# Side-chain replacements in a minibinder against Cmr5

The target is the archaeal CRISPR type III-B/RAMP module-associated protein Cmr5.

Target sequence: MDYIDYVIEYGKKLESKKLQCKNIDAFVRRAEDFPSLVAQEGLVPAMTFYYAKAEGKVNNLESAECDEVENEGKGYSVYLMFLTDVLNKFGNIKCNNSLECIKEVRKNELIITRKILPILIEMKKVAKMID

Starting binder sequence: DMPALARWADRELARVLARHRDPGLRAFVAYQSADKLDFFASHTYTPEQRRFLEGFFEKFLAKLVRRYRRSGGRLRPEDPAQ

In silico complex, binder last:
């Protein structure tokens, strides 16, 4: 799957979520902040920070409560689920949860970052257009 | 030689700006669109990908106009789009 196609499909899910909820400000904020955090601190520290903020939880975008995507202090758990999917599809690793993904990323952090960072930047730009 | 999506987006931005005479609105909309135009210019997209990104961009421009109007014309070009 072309990663641009993946980002467009996720964008369609964001549009649907916005129609069900008041807004998607929380996801947009997480998508804006994460690539910058990766650039500043590295992928593993960025993932660890989001994991801690999510209190170890992940949420599927489509089934998440609206507060989770509306409240700008939230959205970490939904973003982590998105990130897990990106890592499995485009990071050439297999992991089923955030801690497992962190462990796998540590094995080859720089190469995995190079593979996925363009995707995270693309998602940021699409999410900002939708919001 | 600009990709088709980037050429379309440039025309679409120009159309939106032409409908609004307020210099502040035009500055805000143009400033907030710049990185999207750069984004569209940096890739080659399939016709199907273009169709969806065109839809996203049209909604984005409409949102910028609404955001500016809700502010009572008080937004600077660099102020947040949302």
């Amino acid at each position: 799957m072309d990663y641009i196609d993946y980002v467009i499909e996720y964008g369609k899910k964001l549009e649907s979520k916005k129609l069900q909820c008041k807004n998607i400000d929380a996801f947009v904020r997480r998508a804006e902040d994460f690539p910058s955090l990766v650039a500043q601190e590295g992928l593993v520290p960025a993932m660890t920070f989001y994991y801690a903020k999510a209190e170890g939880k992940v949420n599927n975008l489509e089934s998440a409560e609206c507060d989770e995507v509306e409240n700008e202090g939230k959205g970490y758990s939904v973003y982590l689920m998105f990130l897990t999917d990106v890592l499995n599809k485009f990071g050439n690793i297999k992991c089923n949860n955030s801690l497992e993904c962190i462990k796998e990323v540590r094995k080859n952090e720089l190469i995995i970052t190079r593979k996925i960072l363009p995707i995270l930047i693309e998602m940021k730009k699409v999410a900002k257009m939708i919001d | 030689d600009m990709p088709a999506l980037a050429r379309w987006a440039d025309r679409e931005l120009a159309r939106v700006l032409a409908r609004h005479r307020d210099p502040g609105l035009r500055a805000f909309v143009a400033y907030q669109s710049a990185d999207k135009l750069d984004f569209f210019a940096s890739h080659t997209y399939t016709p199907e990908q273009r169709r969806f990104l065109e839809g996203f961009f049209e909604k984005f421009l409409a949102k910028l106009v609404r955001r500016y109007r809700r502010s009572g014309g008080r937004l600077r070009p660099e102020d947040p789009a949302q």

All structures and changes in binding described here are computed predictions, with no measurement to confirm them.

## Isoleucine in place of Lys63

With isoleucine in place of Lys63, in helix 3, the binder is predicted to bind far worse than the starting design. The lysine lies against target Asp131 and hydrogen-bonds to its backbone, which an isoleucine side chain cannot do. That loss is only a possible cause, because this candidate cannot be placed reliably on the target. The starting design remains the running best.

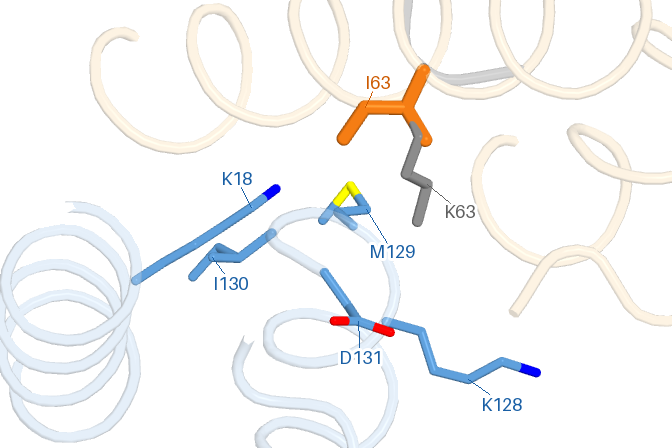
Isoleucine (orange) in place of Lys63 (gray), overlaid on the earlier design's pose, with target Lys18, Met129, Ile130 and Asp131 in blue. Dashes in these pictures mark polar contacts in a single prediction; only those that persist from model to model count as bonds in the text.

## Alanine in place of Lys36

Alanine in place of Lys36, in the binder's helix 2, gives a candidate that is predicted to bind better. The lysine rests on target Met129 but holds its positive charge near target Lys128. Alanine only grazes Met129, so relief from repulsion probably outweighs the reduced packing, although several contacts elsewhere also shift. Ala36 is carried forward.

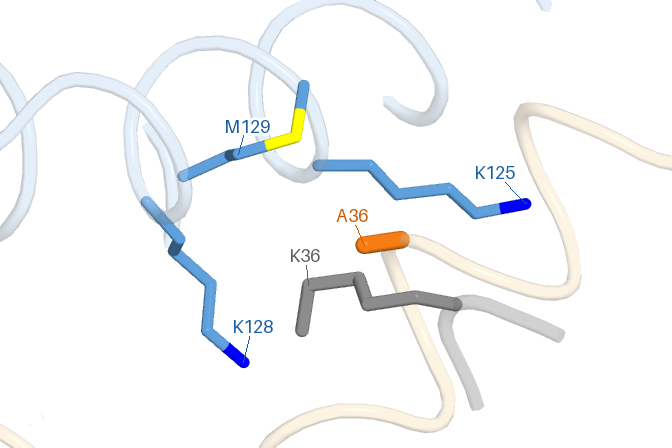
Alanine in place of Lys36, with target Lys125, Lys128 and Met129.

## Valine in place of His43

The candidate with valine in place of His43, in the loop between binder helices 2 and 3, is predicted to bind worse. Both side chains sit against target Ile4, so the contacts do not explain the difference. The running best keeps its histidine.

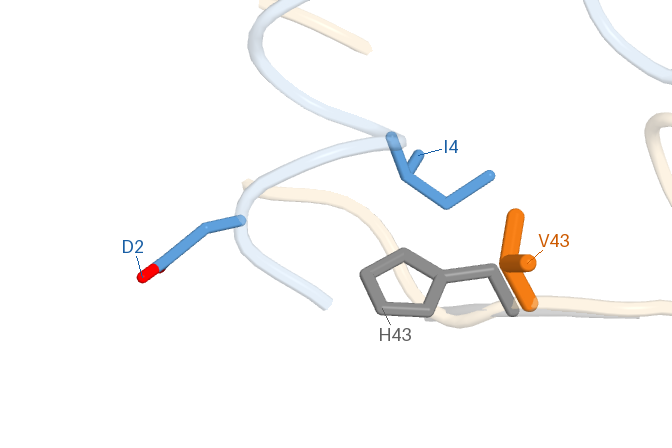
Valine in place of His43, with target Asp2 and Ile4.

## Leucine in place of Phe56

With leucine in place of Phe56, in helix 3, the binder is predicted to bind far better. The phenylalanine touches target Glu15, Met129 and Ile130, while leucine keeps only the hydrophobic partners, Met129 and Ile130. A smaller side chain may let the helix settle more comfortably against the target.

Elsewhere, binder Glu48 gains a salt bridge to target Lys12 while approaching the like charge of target Glu9, and binder Tyr45 and Phe57 lose some packing. This candidate, with Ala36 and Leu56, becomes the running best.

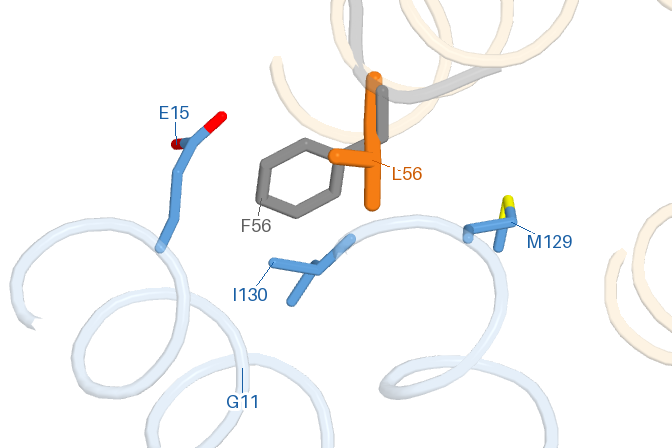
Leucine in place of Phe56, with target Gly11, Glu15, Met129 and Ile130.

## Aspartate in place of Glu48 and phenylalanine in place of Gln82

This candidate combines aspartate in place of Glu48, in helix 3, with phenylalanine in place of Gln82, at the binder's C-terminus. It is predicted to bind worse. The shorter aspartate loses the salt bridge to target Lys12 and finds no lasting partner. The phenylalanine gives up glutamine's hydrogen bond to target Glu72 and merely brushes target Asp131. Either loss could be responsible, and neither replacement is kept.

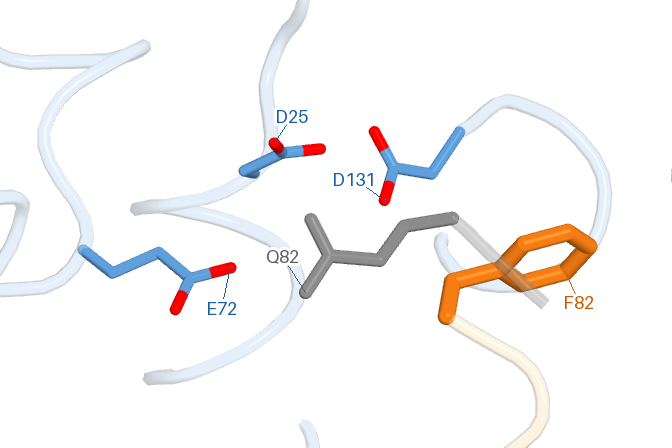
Phenylalanine in place of Gln82, with target Asp25, Glu72 and Asp131.

## Valine in place of Asp35

A binder carrying valine in place of Asp35, in helix 2, is predicted to bind worse. Aspartate lies along target Lys125 and forms a salt bridge with target Lys128. Valine preserves the packing but has no charge to offer, which suggests that this lysine-rich stretch favors an acidic partner. Asp35 stays.

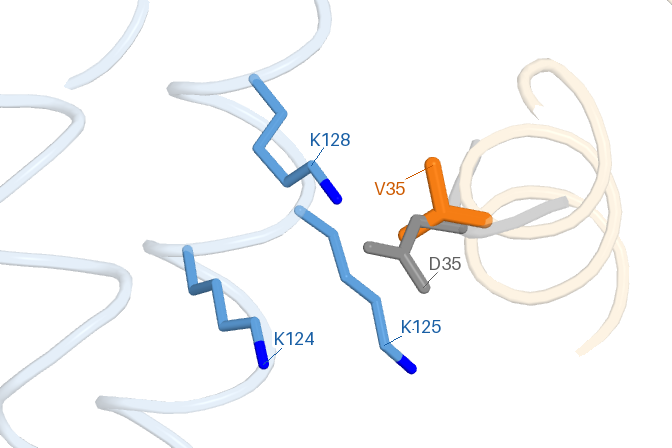
Valine in place of Asp35, with target Lys124, Lys125 and Lys128.

## Valine in place of His43, with Leu56 present

Valine in place of His43, now in the binder that carries Leu56, is again predicted to bind worse. In this running best the loop histidine touches target Tyr3, Ile4 and Glu122, and hydrogen-bonds to Glu122. Valine retains only the Ile4 contact, probably because it lacks both the reach and the polar nitrogens of the ring. The replacement is dropped.

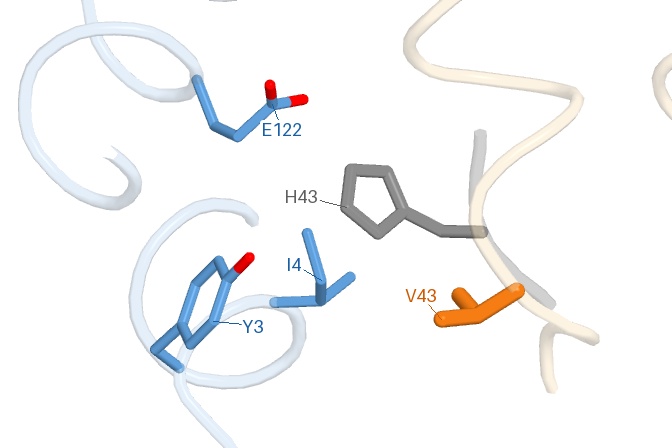
Valine in place of His43, with target Tyr3, Ile4 and Glu122.

## Glutamate in place of Asp35

Glutamate in place of the binder's Asp35 leaves predicted binding about the same. The longer acid keeps the contact with target Lys125 and the salt bridge to target Lys128, and adds a bridge to target Lys124. Taken with the valine result, this suggests that negative charge matters here, while a further ion pair between flexible side chains adds little. The running best retains aspartate.

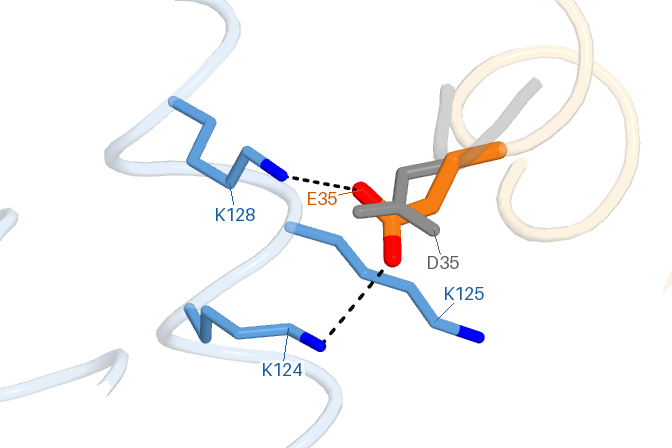
Glutamate in place of Asp35, with target Lys124, Lys125 and Lys128.

## Histidine in place of Phe57

With histidine in place of Phe57, in helix 3, the binder is predicted to bind worse. Phenylalanine makes only glancing contact with target Met129, and histidine makes no persistent contact with the target. So small a change hardly explains the outcome, though the more polar ring might disturb the binder's own packing. Phe57 is retained.

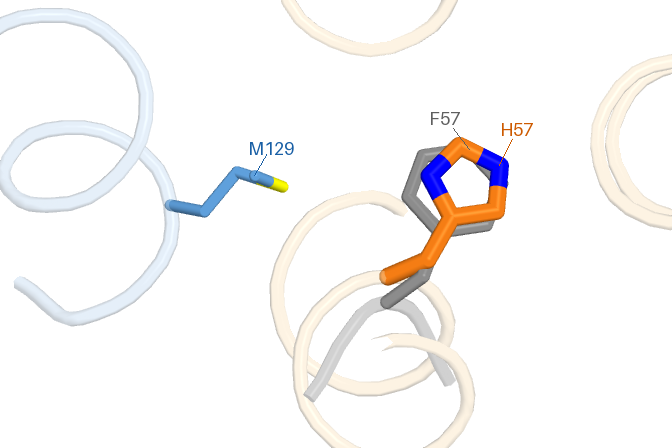
Histidine in place of Phe57, with target Met129.

## Aspartate in place of Phe52

Aspartate in place of Phe52, in the binder's helix 3, yields a candidate predicted to bind worse. The ring lies across target Ile8 and Lys12. Aspartate forms a salt bridge with that lysine but leaves Ile8, and the ion pair apparently cannot make up for the lost nonpolar packing. The running best is unchanged.

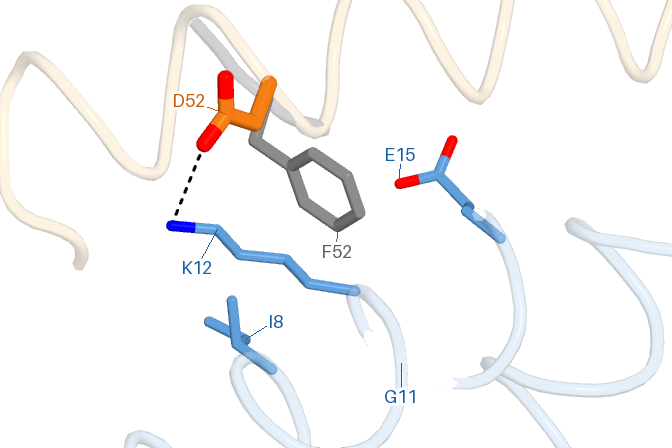
Aspartate in place of Phe52, with target Ile8, Gly11, Lys12 and Glu15.

## Alanine in place of Leu56 and threonine in place of Lys63

With alanine in place of Leu56 and threonine in place of Lys63, both in helix 3, the binder is predicted to bind about as well as the running best. Alanine still meets target Met129 but no longer reaches target Ile130, which binder Phe52 now touches. Threonine loses most of lysine's contact with target Asp131, but also removes a positive charge near target Lys18. Gains and losses may cancel, although the separate effects are unknown. Neither replacement is carried forward.

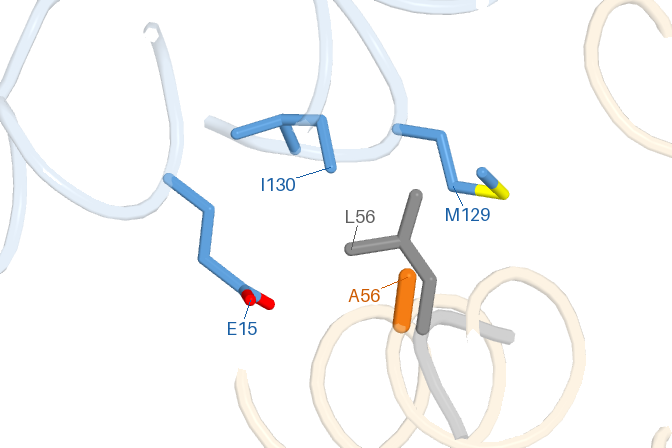
Alanine in place of Leu56, with target Glu15, Met129 and Ile130.

## Tyrosine in place of Phe52

Tyrosine in place of the binder's Phe52 makes little difference to predicted binding. The ring still covers target Ile8 and Lys12, and the new hydroxyl hydrogen-bonds to target Glu15. Meanwhile, binder Glu48 loses both its salt bridge to target Lys12 and its unfavorable closeness to target Glu9. The shared aromatic ring seems to be what counts, and the running best keeps phenylalanine.

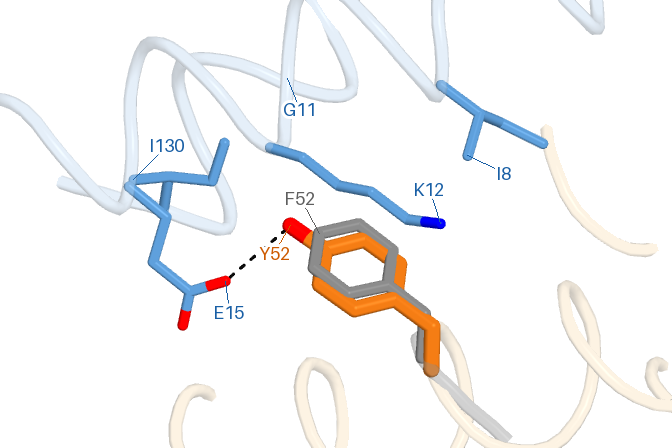
Tyrosine in place of Phe52, with target Ile8, Lys12, Glu15 and Ile130.

## Lysine in place of Phe39

The candidate with lysine in place of Phe39, in binder helix 2, is predicted to bind far worse. Phenylalanine spans the target's N-terminal and C-terminal helices, touching Ile4 and Val7 on one side and Glu122, Lys125 and Val126 on the other. Lysine still meets Glu122 and Lys125 and forms a salt bridge with the glutamate, but loses the hydrophobic partners. Binder Asp35 also switches its salt bridge from target Lys128 to Lys125. A charged group is probably a poor substitute for a ring in this partly nonpolar site, and Phe39 stays.

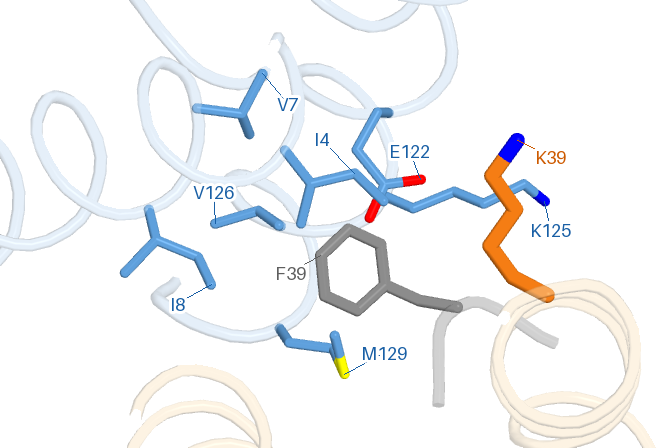
Lysine in place of Phe39, with target Ile4, Val7, Glu122, Lys125 and Val126.

## Isoleucine in place of Phe52

With isoleucine in place of Phe52, the binder is predicted to bind far worse. Isoleucine only skims target Ile8 and Lys12, where the ring sits firmly, and binder Glu48 loses its salt bridge to Lys12. The tyrosine candidate loses that bridge at no apparent cost, so shape is the likelier cause: a short, branched side chain seems unable to stand in for a flat ring. Aspartate, which fares less badly, at least pairs with the lysine. Phe52 remains.

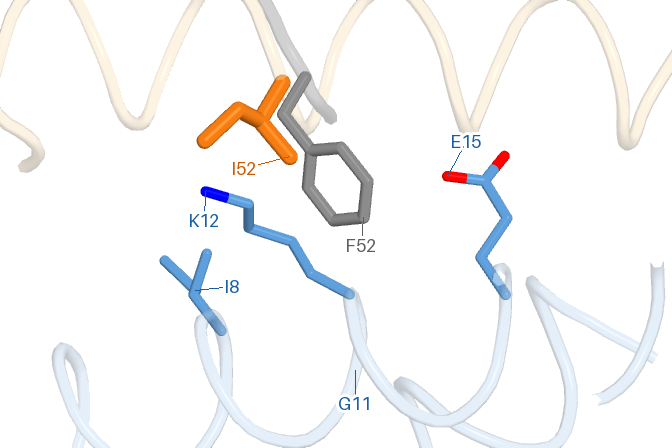
Isoleucine in place of Phe52, with target Ile8, Gly11, Lys12 and Glu15.

## Histidine in place of Gln49

Histidine in place of Gln49, in helix 3, gives a binder predicted to bind about equally well. Like glutamine, it hydrogen-bonds to target Asp5 and rests against target Ile8. It adds packing against Asp5 and a hydrogen bond to target Glu9, while binder Phe39 loses touch with target Val7. Either polar side chain appears adequate, and the running best keeps glutamine.

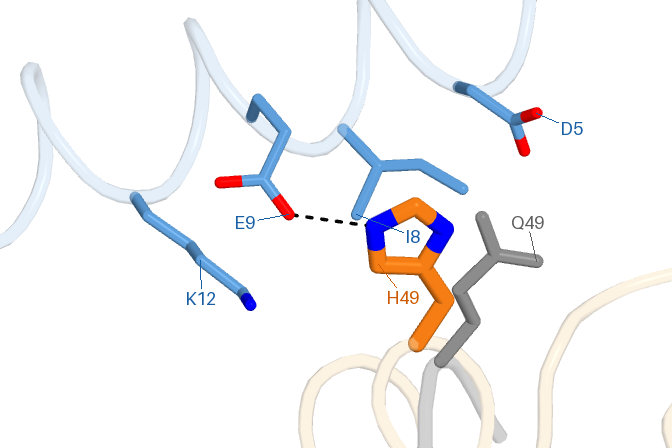
Histidine in place of Gln49, with target Asp5, Ile8, Glu9 and Lys12.

## Phenylalanine in place of Tyr45 and arginine in place of Lys63

This candidate has phenylalanine in place of Tyr45, in the binder's loop before helix 3, and arginine in place of Lys63. It is predicted to bind better. Tyrosine touches target Ile8, whereas the less polar phenylalanine meets target Ile4 as well. Arginine trades lysine's contact with target Asp131 for hydrogen bonds to the backbone of target Met129 and Ile130, though it remains near the like charge of target Lys18. Its guanidinium group is well suited to the free carbonyls at the end of a helix.

Elsewhere, binder Phe57 gains packing against target Met129, and binder Phe39 loses contact with target Ile4 and Val7. The improvement cannot be assigned to either replacement alone, and both enter the running best.

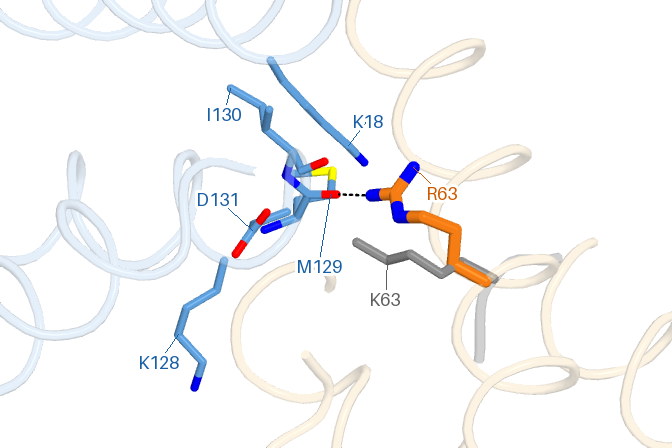
Arginine in place of Lys63, with target Lys18, Met129, Ile130 and Asp131.

## Valine in place of Phe45 and histidine in place of Leu53

With valine in place of Phe45 in the loop and histidine in place of Leu53 in helix 3, the binder is predicted to bind far worse. Valine loses the ring's hold on target Ile4 and Ile8. Histidine sits more firmly against Ile8 than leucine does and hydrogen-bonds to target Glu122, but brings a polar group into largely nonpolar surroundings. Binder Asp35 also loses its salt bridge to target Lys128. Either replacement could contribute to the decline, and both are dropped.

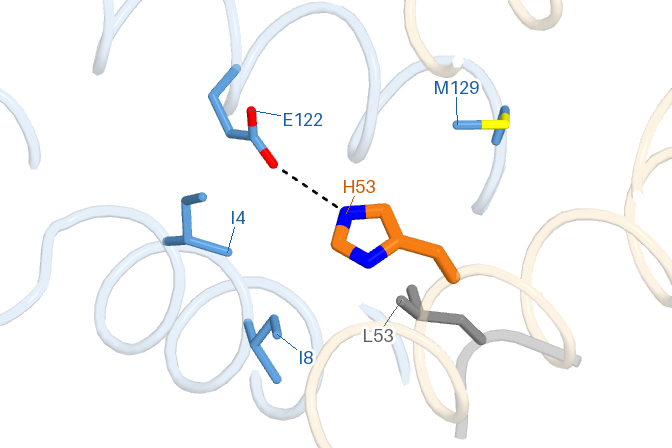
Histidine in place of Leu53, with target Ile4, Ile8, Glu122 and Met129.

## The resulting design

The best design overall has alanine in place of Lys36, phenylalanine in place of Tyr45, leucine in place of Phe56 and arginine in place of Lys63. It is predicted to bind far better than the starting design, and its interface is modelled with confidence.

Final binder sequence: DMPALARWADRELARVLARHRDPGLRAFVAYQSADALDFFASHTFTPEQRRFLEGLFEKFLARLVRRYRRSGGRLRPEDPAQ

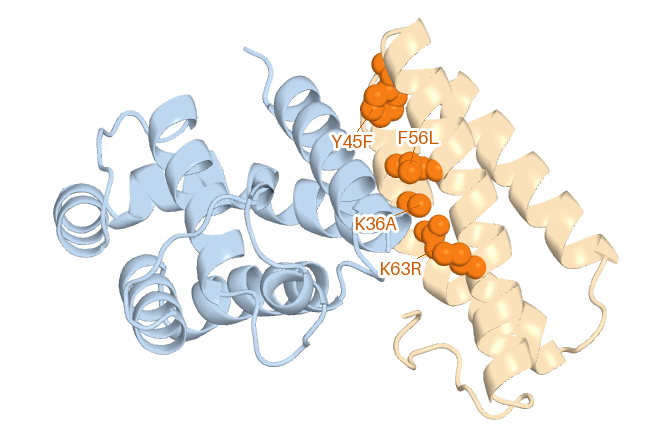
The whole final complex, with the target in pale blue, the binder in pale orange and the side chains that differ from the start as orange spheres.

## What Cmr5 wants from a binder

The predictions favor a hydrophobic center covering target Ile4, Ile8, Val126, Met129 and Ile130. On the binder, that means phenylalanine at position 39, phenylalanine or tyrosine at 52, and leucine over the bulkier phenylalanine at 56. Binder Phe40, Phe57 and Phe60 gather around target Met129, though of these only Phe57 is varied. Binder Phe45 and Arg63 are favored as a pair, the ring covering target Ile4 and Ile8 and the arginine bonding to the target's C-terminal backbone.

Around that center, the predictions favor matched polar groups. Binder position 35 suits either acid, facing target Lys128, with a small neutral residue beside it at 36. Histidine at 43 reaches target Glu122, and glutamine or histidine at 49 reaches target Asp5. Binder Glu48 and Lys59 form salt bridges with target Lys12 and Glu15, respectively, although no candidate isolates their contributions.

The choices predicted to be worth avoiding in the binder are lysine at 36 or 39, valine at 35 or 43, aspartate or isoleucine at 52, histidine at 57 and isoleucine at 63, along with the combinations of Asp48 with Phe82 and Val45 with His53. An added salt bridge or hydrogen bond does not reliably improve predicted binding, and in these candidates it does not make up for removing an aromatic ring at position 39, 45 or 52.